Designing a nanobody against a RidA family protein

How does a binder grip a site made of loops, where greasy and aromatic side chains lie among charged groups and backbone atoms that need hydrogen-bond partners? It has to cover the first kind without leaving the second stranded. That is the problem this RidA family protein poses for a nanobody (VHH).

Target sequence: MSTSTQRTPINAEGIVDWGLPYPHAVKFGNLVFLSGQLAQDEATGQPVEGGIQPQTRKVLENIKAVLEAAGTSMDMVLKTSCFLMDRNDFDDFNVVYREFFPKGKEPARSTFQVAKLAPGYIIEIEVIAGIPD

Starting nanobody: EVQLVESGGGLVQPGGSLRLSCAASGFDFKNFAMSWVRQAPGKGLEWVSYINGDGSYTNYADSVKGRFTISRDNSKNTLYLQMNSLRAEDTASYYCARPYFGSPAYDVWGQGTLVTVSS

The predicted pose of the binder on its target:
């Protein structure tokens, strides 16, 4: 087991790297900090269709893939920050969110309605997770 | 209307060179970062290169590093990709794309220009 506290950028193979000036995540010690995820369809480069539930699912699947690339998992998520375009989507968002964070394993959470996301995207989620020894 | 139009594709032998151009219109080009993205036949999208608005920061995919050079001329609203030492695996449609501010998404795409690297 390493005692290093170096910051290590993480990029997941299954998530498109658009070459923007940030990695999918940064690992420091036993914590990992994920960049916010949008529901982009990798085949088209466009938002996943179907509204809040398909987009939430895509975002959380992307988060899961980045966590796995960092050597951790969804049950190690400590904090989520959830950015919605429309607060009226909250209940429908939660239906999908509970599939990924079942009772007794929920992380701390902030949920905000934001002024703007990229056109066609209605949810963005970032997480902080622990990394098991 | 915001538009990106690529040109300069064609057939080239392995080891050859091509220079792609992307003419931008309908927006303040110098204020936007730009990327090149490619799609090989039957494959998904692959990011190639990124340049910020004033050209002071560039980044490249590992598969093209040292062979391709991204540049821009903000006085002509034009993005370029100089492709040297071309290989068969560089065969693809090449798109220029505009990143959306504050987001890992692209909101404007060109129609693409085909590059074929073949003997």
């Amino acid at each position: 087991m390493s005692t290093s506290t170096q910051r290590t950028p993480i990029n997941a193979e299954g998530i498109v790297d658009w070459g923007l000036p940030y990695p999918h995540a940064v690992k420091f010690g036993n914590l990992v900090f994920l960049s916010g995820q949008l529901a982009q369809d990798e085949a088209t480069g466009q938002p996943v269709e179907g509204g809040i539930q398909p987009q939430t699912r895509k975002v959380l699947e992307n988060i899961k893939a980045v966590l796995e690339a960092a050597g951790t998992s969804m049950d190690m998520v400590l904090k989520t920050s959830c950015f919605l375009m429309d607060r009226n989507d909250f209940d429908d968002f939660n239906v999908v969110y509970r599939e990924f964070f079942p009772k007794g394993k929920e992380p701390a959470r902030s949920t905000f309605q934001v002024a703007k996301l990229a056109p066609g995207y209605i949810i963005e989620i970032e997480v902080i997770a622990g990394i098991p020894d | 209307e915001v538009q990106l139009v690529e040109s300069g594709g064609g057939l080239v032998q392995p080891g050859g060179s091509l220079r792609l151009s992307c003419a931008a219109s309908g927006f303040d080009f110098k204020n936007f970062a730009m990327s090149w993205v490619r799609q090989a036949p039957g494959k998904g999208l692959e990011w190639v290169s990124y340049i910020n608005g004033d050209g002071s920061y560039t980044n490249y995919a590992d598969s093209v590093k040292g062979r391709f050079t991204i540049s821009r001329d903000n006085s002509k609203n034009t993005l370029y990709l100089q492709m040297n030492s071309l290989r068969a695996e560089d065969t693809a449609s090449y798109y220029c794309a505009r990143p959306y501010f504050g987001s890992p998404a692209y909101d404007v795409w060109g129609q693409g220009t085909l590059v074929t690297v073949s003997s």

All structures and binding outcomes here are computed predictions, with no measurements behind them. Numbering runs sequentially along each chain, not by an antibody scheme. Each variant is built on the incumbent, the best design so far, and compared with it.

Problem: S35E puts a longer, acidic side chain in the binder's CDR1. The starting design has no reliable pose, so the contacts of S35 are unknown. Is S35E an upgrade?

Solution: No, it is a predicted downgrade, and S35 stays. The variant also lacks a reliable pose, leaving no contacts to explain the result.

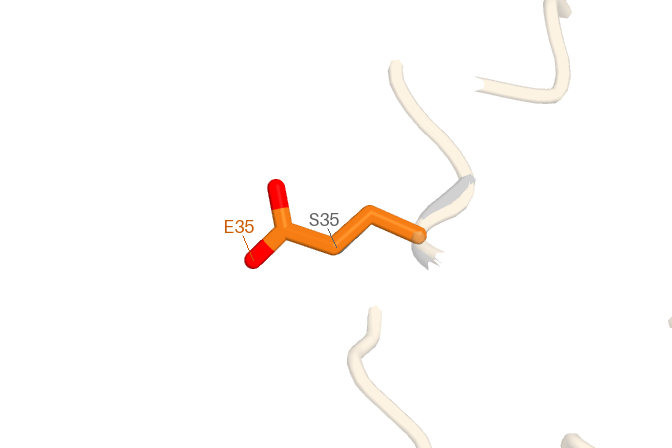
S35E, with the old binder laid onto the new pose, the old side chain gray and the new one orange; target residues, blue in close-ups, are too distant to appear here. Only one of the repeated predictions is pictured each time, with dashes for its possible hydrogen bonds; the discussion ignores those that don't recur across predictions.

Problem: Y106F removes the hydroxyl from a CDR3 tyrosine whose contacts are likewise unknown. Is this variant worse at binding than the incumbent?

Solution: No, it is predicted to be better, and it becomes the incumbent. A credible pose emerges, with binder F106 against target W18. A purely nonpolar ring may suit the indole because it has no hydroxyl to strip of water.

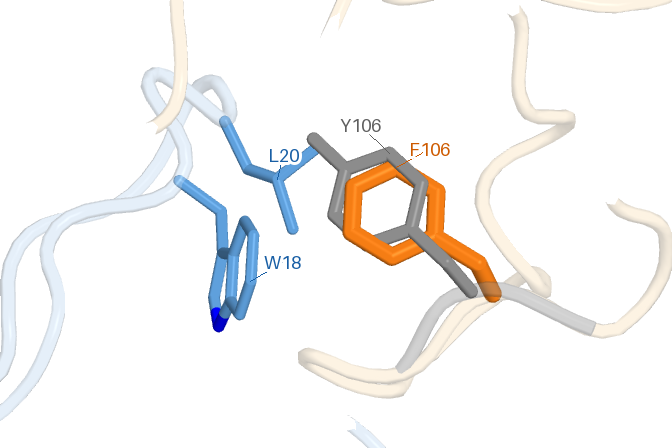
Y106F beside target W18 and L20.

Problem: G102D/A105S adds an acid and a hydroxyl to CDR3. Binder G102 grazes target E124, while A105 rests on target Y121. Is it correct to say that this variant outperforms the incumbent?

Solution: Incorrect; it is predicted to underperform badly and is dropped. The binder can no longer be placed reliably, and this pair alone cannot show which substitution is responsible.

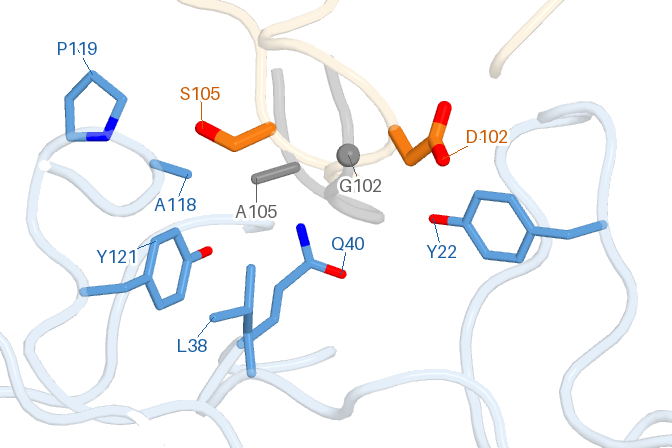
G102D/A105S among target Y22, L38, Q40, A118, P119 and Y121.

Problem: A105S now comes alone, altering the CDR3 alanine that lies against target Y121. Is it bad news for binding?

Solution: Yes, the prediction is bad news, though less severe than for the pair, and A105 stays. The pose again becomes uncertain. A hydroxyl is probably unwelcome where a methyl group meets an aromatic ring.

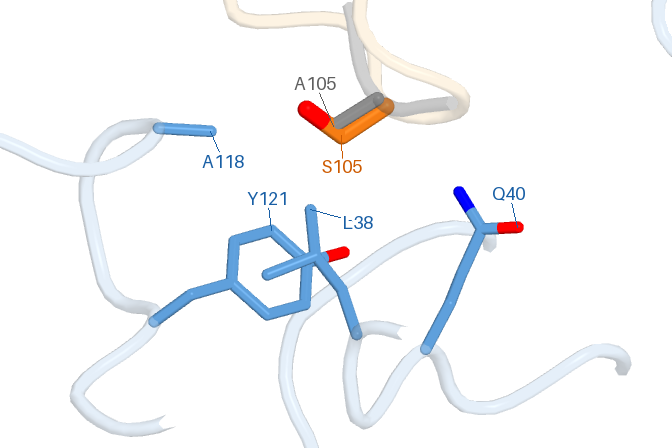
A105S with target L38, Q40, A118 and Y121.

Problem: F101E/G102D places two acids in CDR3. Binder F101 has no consistent target contact, and G102 only brushes target E124. Does the pair weaken the interaction?

Solution: No, the modelled interaction tightens, and both substitutions carry forward. E101 still has no consistent partner, but D102 lies against target P21 and forms a backbone hydrogen bond to target Y22. Binder framework residue L45 gains target A43, while binder Y50, P99 and Y100 lose their packing with target P21, L20 and L117, respectively. The binder seems to reseat itself, perhaps helped by the new hydrogen bond, though neither substitution can take sole credit.

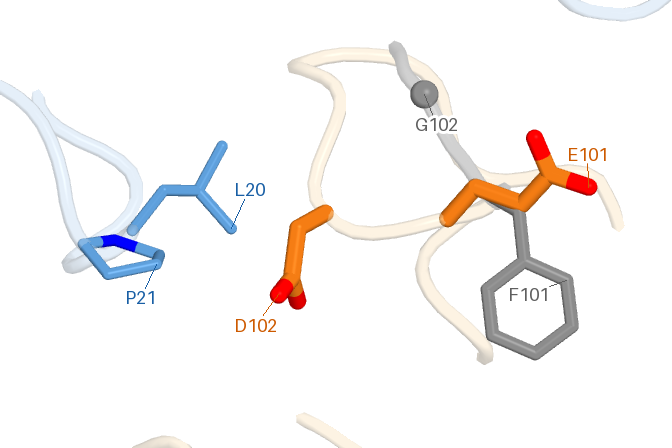
F101E/G102D near target L20 and P21, with the old binder laid onto the new pose.

Problem: D102V/P104L puts two branched hydrophobic residues in CDR3. Binder D102 contacts target P21 and Y22, and P104 makes a backbone hydrogen bond to target Q40. Is this an upgrade?

Solution: No, it is a steep predicted downgrade with no dependable pose, so the incumbent stands. Losing proline's constraint or adding a beta-branched valine could distort the backbone that makes these hydrogen bonds.

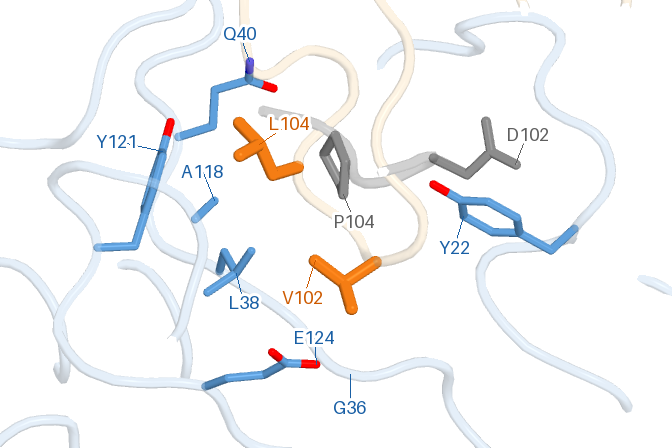
D102V/P104L among target Y22, L38, Q40, Y121 and E124.

Problem: Y100W/P104G enlarges one CDR3 ring and removes another. Binder Y100 sits against target A118 and P119, and P104 has its backbone bond to target Q40. Is this variant worse at binding than the incumbent?

Solution: Yes, it is predicted to be worse and is set aside. W100 spreads across target K116 through P119, G104 makes backbone bonds to target Y22 and Q40, and binder S103 adds one to Y22. However, binder L45 loses target A43, and binder D102 trades target P21 for L38 while approaching target E124. Repulsion between those two acids, or glycine's flexibility, may outweigh the gains.

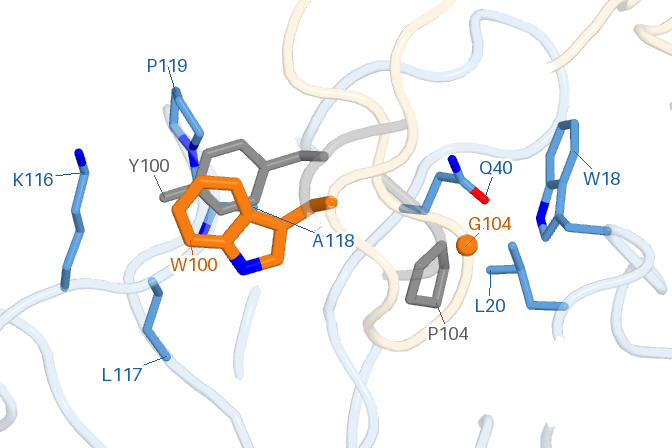
Y100W/P104G with target W18, L20, Q40 and K116 through P119.

Problem: Y100R replaces the CDR3 ring lying on target A118 and P119 with a flexible, positive side chain. Is it correct to say that this variant outperforms the incumbent?

Solution: Incorrect; its computed performance is far poorer, and Y100 stays. No trustworthy pose remains. Arginine may cover this nonpolar patch poorly, and its charge could be repelled by nearby target K116.

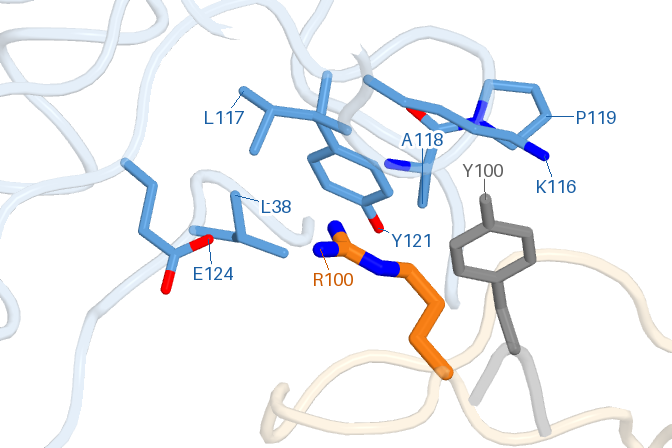
Y100R beside target K116, L117, A118, P119 and Y121.

Problem: P104H puts an imidazole in place of the CDR3 proline that makes a backbone bond to target Q40. Is this bad news for binding?

Solution: Yes, it is predicted to be bad news, and P104 is kept. H104 contacts target W18 and Q40 and forms backbone bonds to target Y22 and Q40. These extra contacts do not explain the decline; proline may matter because it holds the loop in shape.

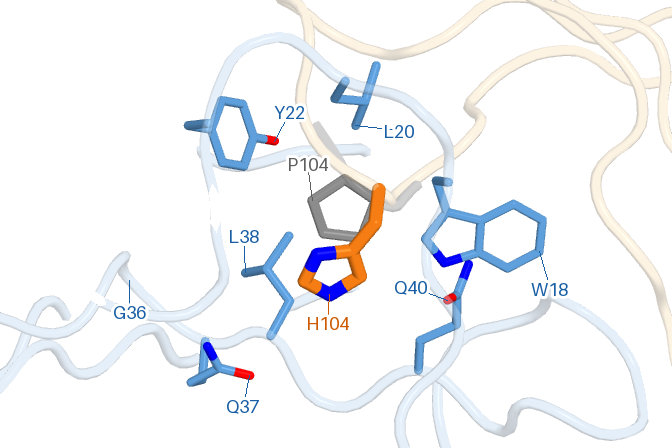
P104H among target W18, L20, Y22, L38 and Q40.

Problem: A105M lengthens the small CDR3 side chain touching target Y121 while keeping it nonpolar. Does it weaken the interaction?

Solution: Yes, the modelled interaction weakens, so the incumbent remains. M105 still meets target Y121, and binder P104 gains target W18 and L38. The longer chain finds no new partner of its own and may be costly to accommodate.

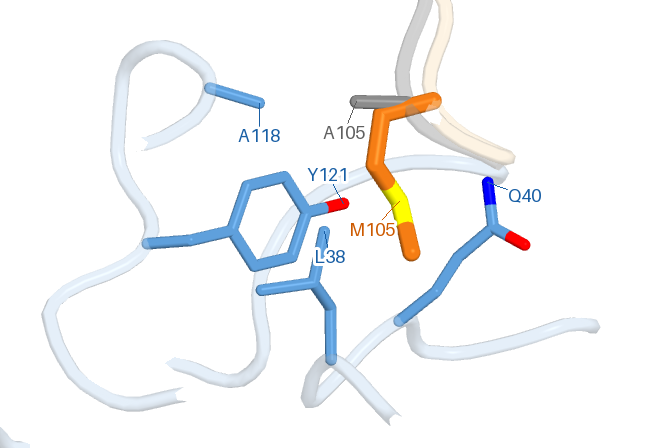
A105M with target L38, Q40, A118 and Y121.

Problem: A105L offers target Y121 a branched hydrophobic side chain in place of the same alanine. Is it an upgrade?

Solution: No, it is a computed downgrade and is discarded. L105 reaches target A118 and P119 as well as Y121, and binder P104 gains target L38. With serine, methionine and leucine all trailing alanine, the position appears to need something both small and nonpolar.

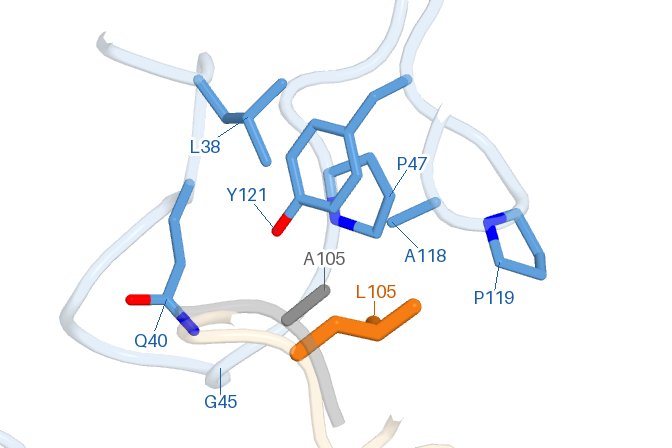
A105L among target L38, Q40, A118, P119 and Y121.

Problem: N59D/F106W changes two binder loops. N59 in CDR2 hydrogen-bonds to the backbone of target G19, and F106 in CDR3 leans on target W18. Is this variant worse at binding than the incumbent?

Solution: Yes, it is predicted to be much worse, and neither substitution is kept. The pose becomes unreliable. Aspartate lacks asparagine's hydrogen-bond donor, and tryptophan may crowd target W18, so either could contribute.

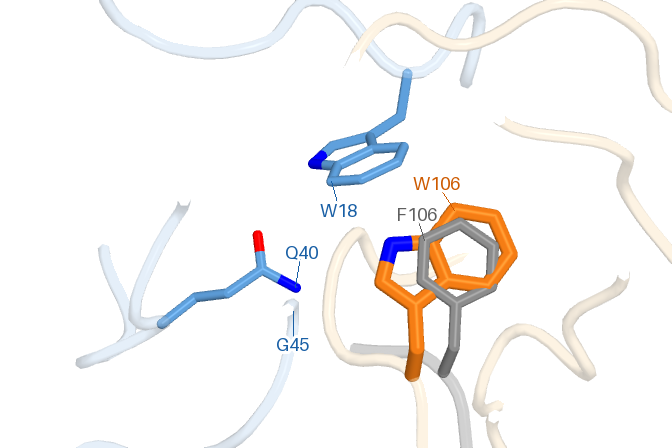
The F106W substitution of this pair, with target W18, Q40 and G45.

Problem: Y50S trades a large CDR2 ring, currently against target L20, for a small polar side chain. Is it correct to say that this variant outperforms the incumbent?

Solution: Correct; it is predicted to bind better and takes over as incumbent. S50 makes no lasting target contact, but binder P104 now settles against target W18 and L20. Removing the ring plausibly gives CDR3 room to fit this target loop.

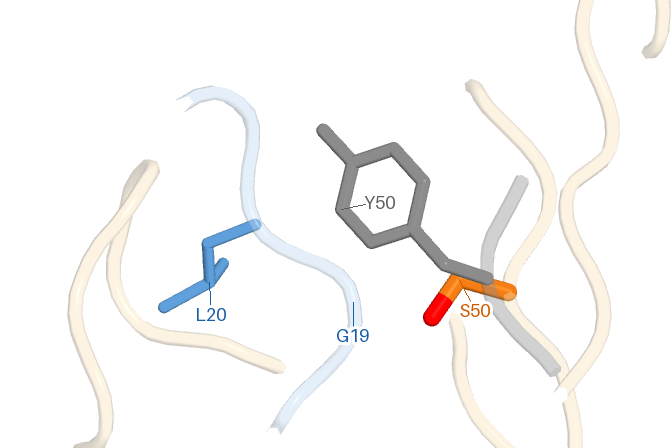
Y50S near target G19 and L20.

Problem: F106W, alone this time, enlarges the CDR3 ring that contacts target W18. Is it bad news for binding?

Solution: Yes, the prediction is very bad news, and the incumbent holds. No convincing pose survives. Tryptophan is enough to do the damage in this background, probably because its double ring is too bulky for the space beside target W18.

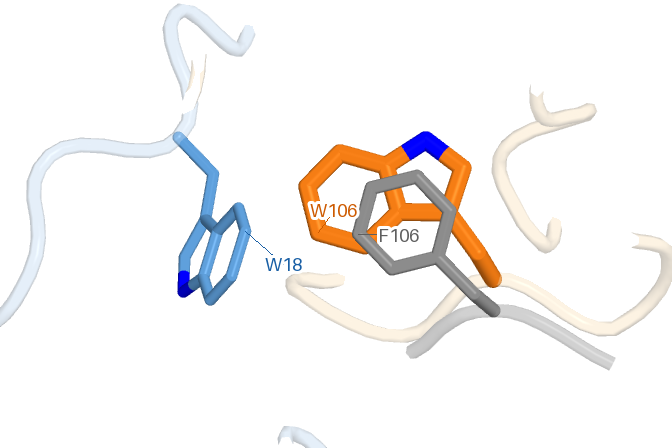
F106W beside target W18.

Problem: S103T/F106M adds a methyl group at one CDR3 position and swaps a ring for a flexible thioether at another. Binder S103 only skims target L20, Y22 and A118, while F106 rests on target W18. Does the pair weaken the interaction?

Solution: No, the predicted interaction tightens, making this the incumbent. T103 fits against target A118, M106 keeps the contact with target W18, and binder framework residue W109 now joins it there. Threonine may fill a small gap while methionine lets neighbours close around the indole, but their contributions cannot be separated.

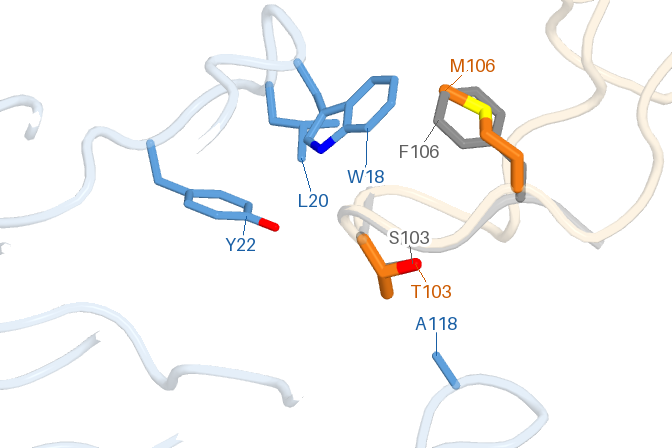
S103T/F106M with target W18, L20, Y22 and A118.

Problem: S50V/A105S makes a CDR2 position nonpolar and a CDR3 position polar. Binder S50 has no regular target partner, and A105 sits on target Y121. Is this an upgrade?

Solution: No, it is a large predicted downgrade and is not kept. V50 finds no steady partner either, S105 only grazes target Q40, A118, P119 and Y121, and binder N59 loses its bond to target G19. The loosened packing fits the earlier A105S result, although valine may share the blame.

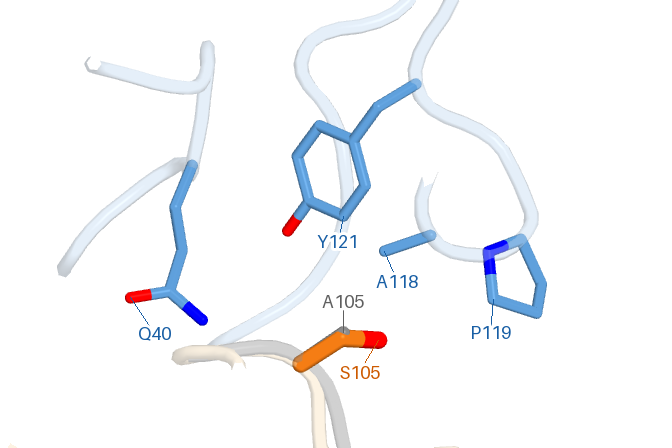
The A105S substitution of this pair, with target Q40, A118, P119 and Y121.

Problem: P104T introduces a branched, hydroxyl-bearing residue into CDR3. Binder P104 now lies against target W18 and L20 and keeps its backbone bond to target Q40. Is this variant worse at binding than the incumbent?

Solution: Yes, it is expected to be far worse, and proline stays. The binder has no dependable placement. Threonine probably sacrifices both the loop's rigidity and a compact nonpolar surface.

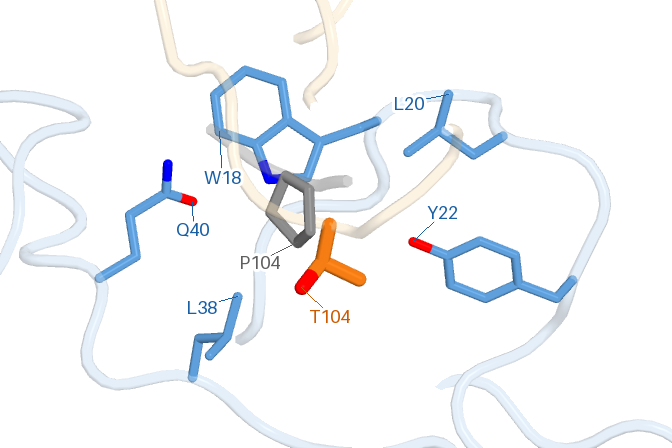
P104T among target W18, L20, Y22, L38 and Q40.

The best design overall carries Y50S/F101E/G102D/S103T/Y106M, with position 106 passing through phenylalanine on the way. It is predicted to bind far better than the start, and its interface is modelled with moderate confidence.

Final nanobody: EVQLVESGGGLVQPGGSLRLSCAASGFDFKNFAMSWVRQAPGKGLEWVSSINGDGSYTNYADSVKGRFTISRDNSKNTLYLQMNSLRAEDTASYYCARPYEDTPAMDVWGQGTLVTVSS

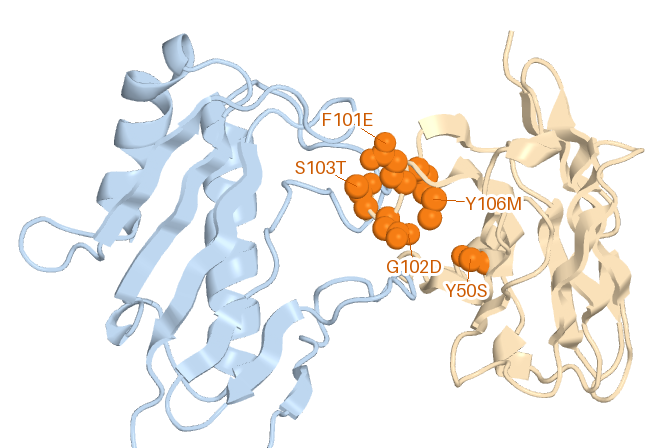
The whole final complex, with the target pale blue, the binder pale orange and side chains that differ from the start as orange spheres.

The predictions favor a binder that surrounds target W18 with nonpolar side chains: P104 and M106 from CDR3, and V37, W47 and W109 from the framework. At binder position 106, phenylalanine serves, as does methionine when accompanied by T103. A second patch, target A118, P119 and Y121, is covered by the binder's aromatic Y100, compact T103 and small, nonpolar A105.

Hydrogen bonds complete the modelled fit. Binder D102 and P104 make backbone bonds to target Y22 and Q40, with D102 also resting on target P21, and binder Y100 bonds to target K116. The binder's N59 and Q39 amides reach the backbone of target G19 and A43, respectively, while binder L45 covers target A43 and T44.

The predictions also favor a small serine over tyrosine at binder position 50, and keeping proline at 104. They argue against arginine at 100, polarity or bulk at 105, tryptophan at 106 and, more tentatively, pushing binder D102 toward target E124. Several variants gain contacts yet fare worse, so this site appears to reward a well-shaped CDR3 more than extra bulk.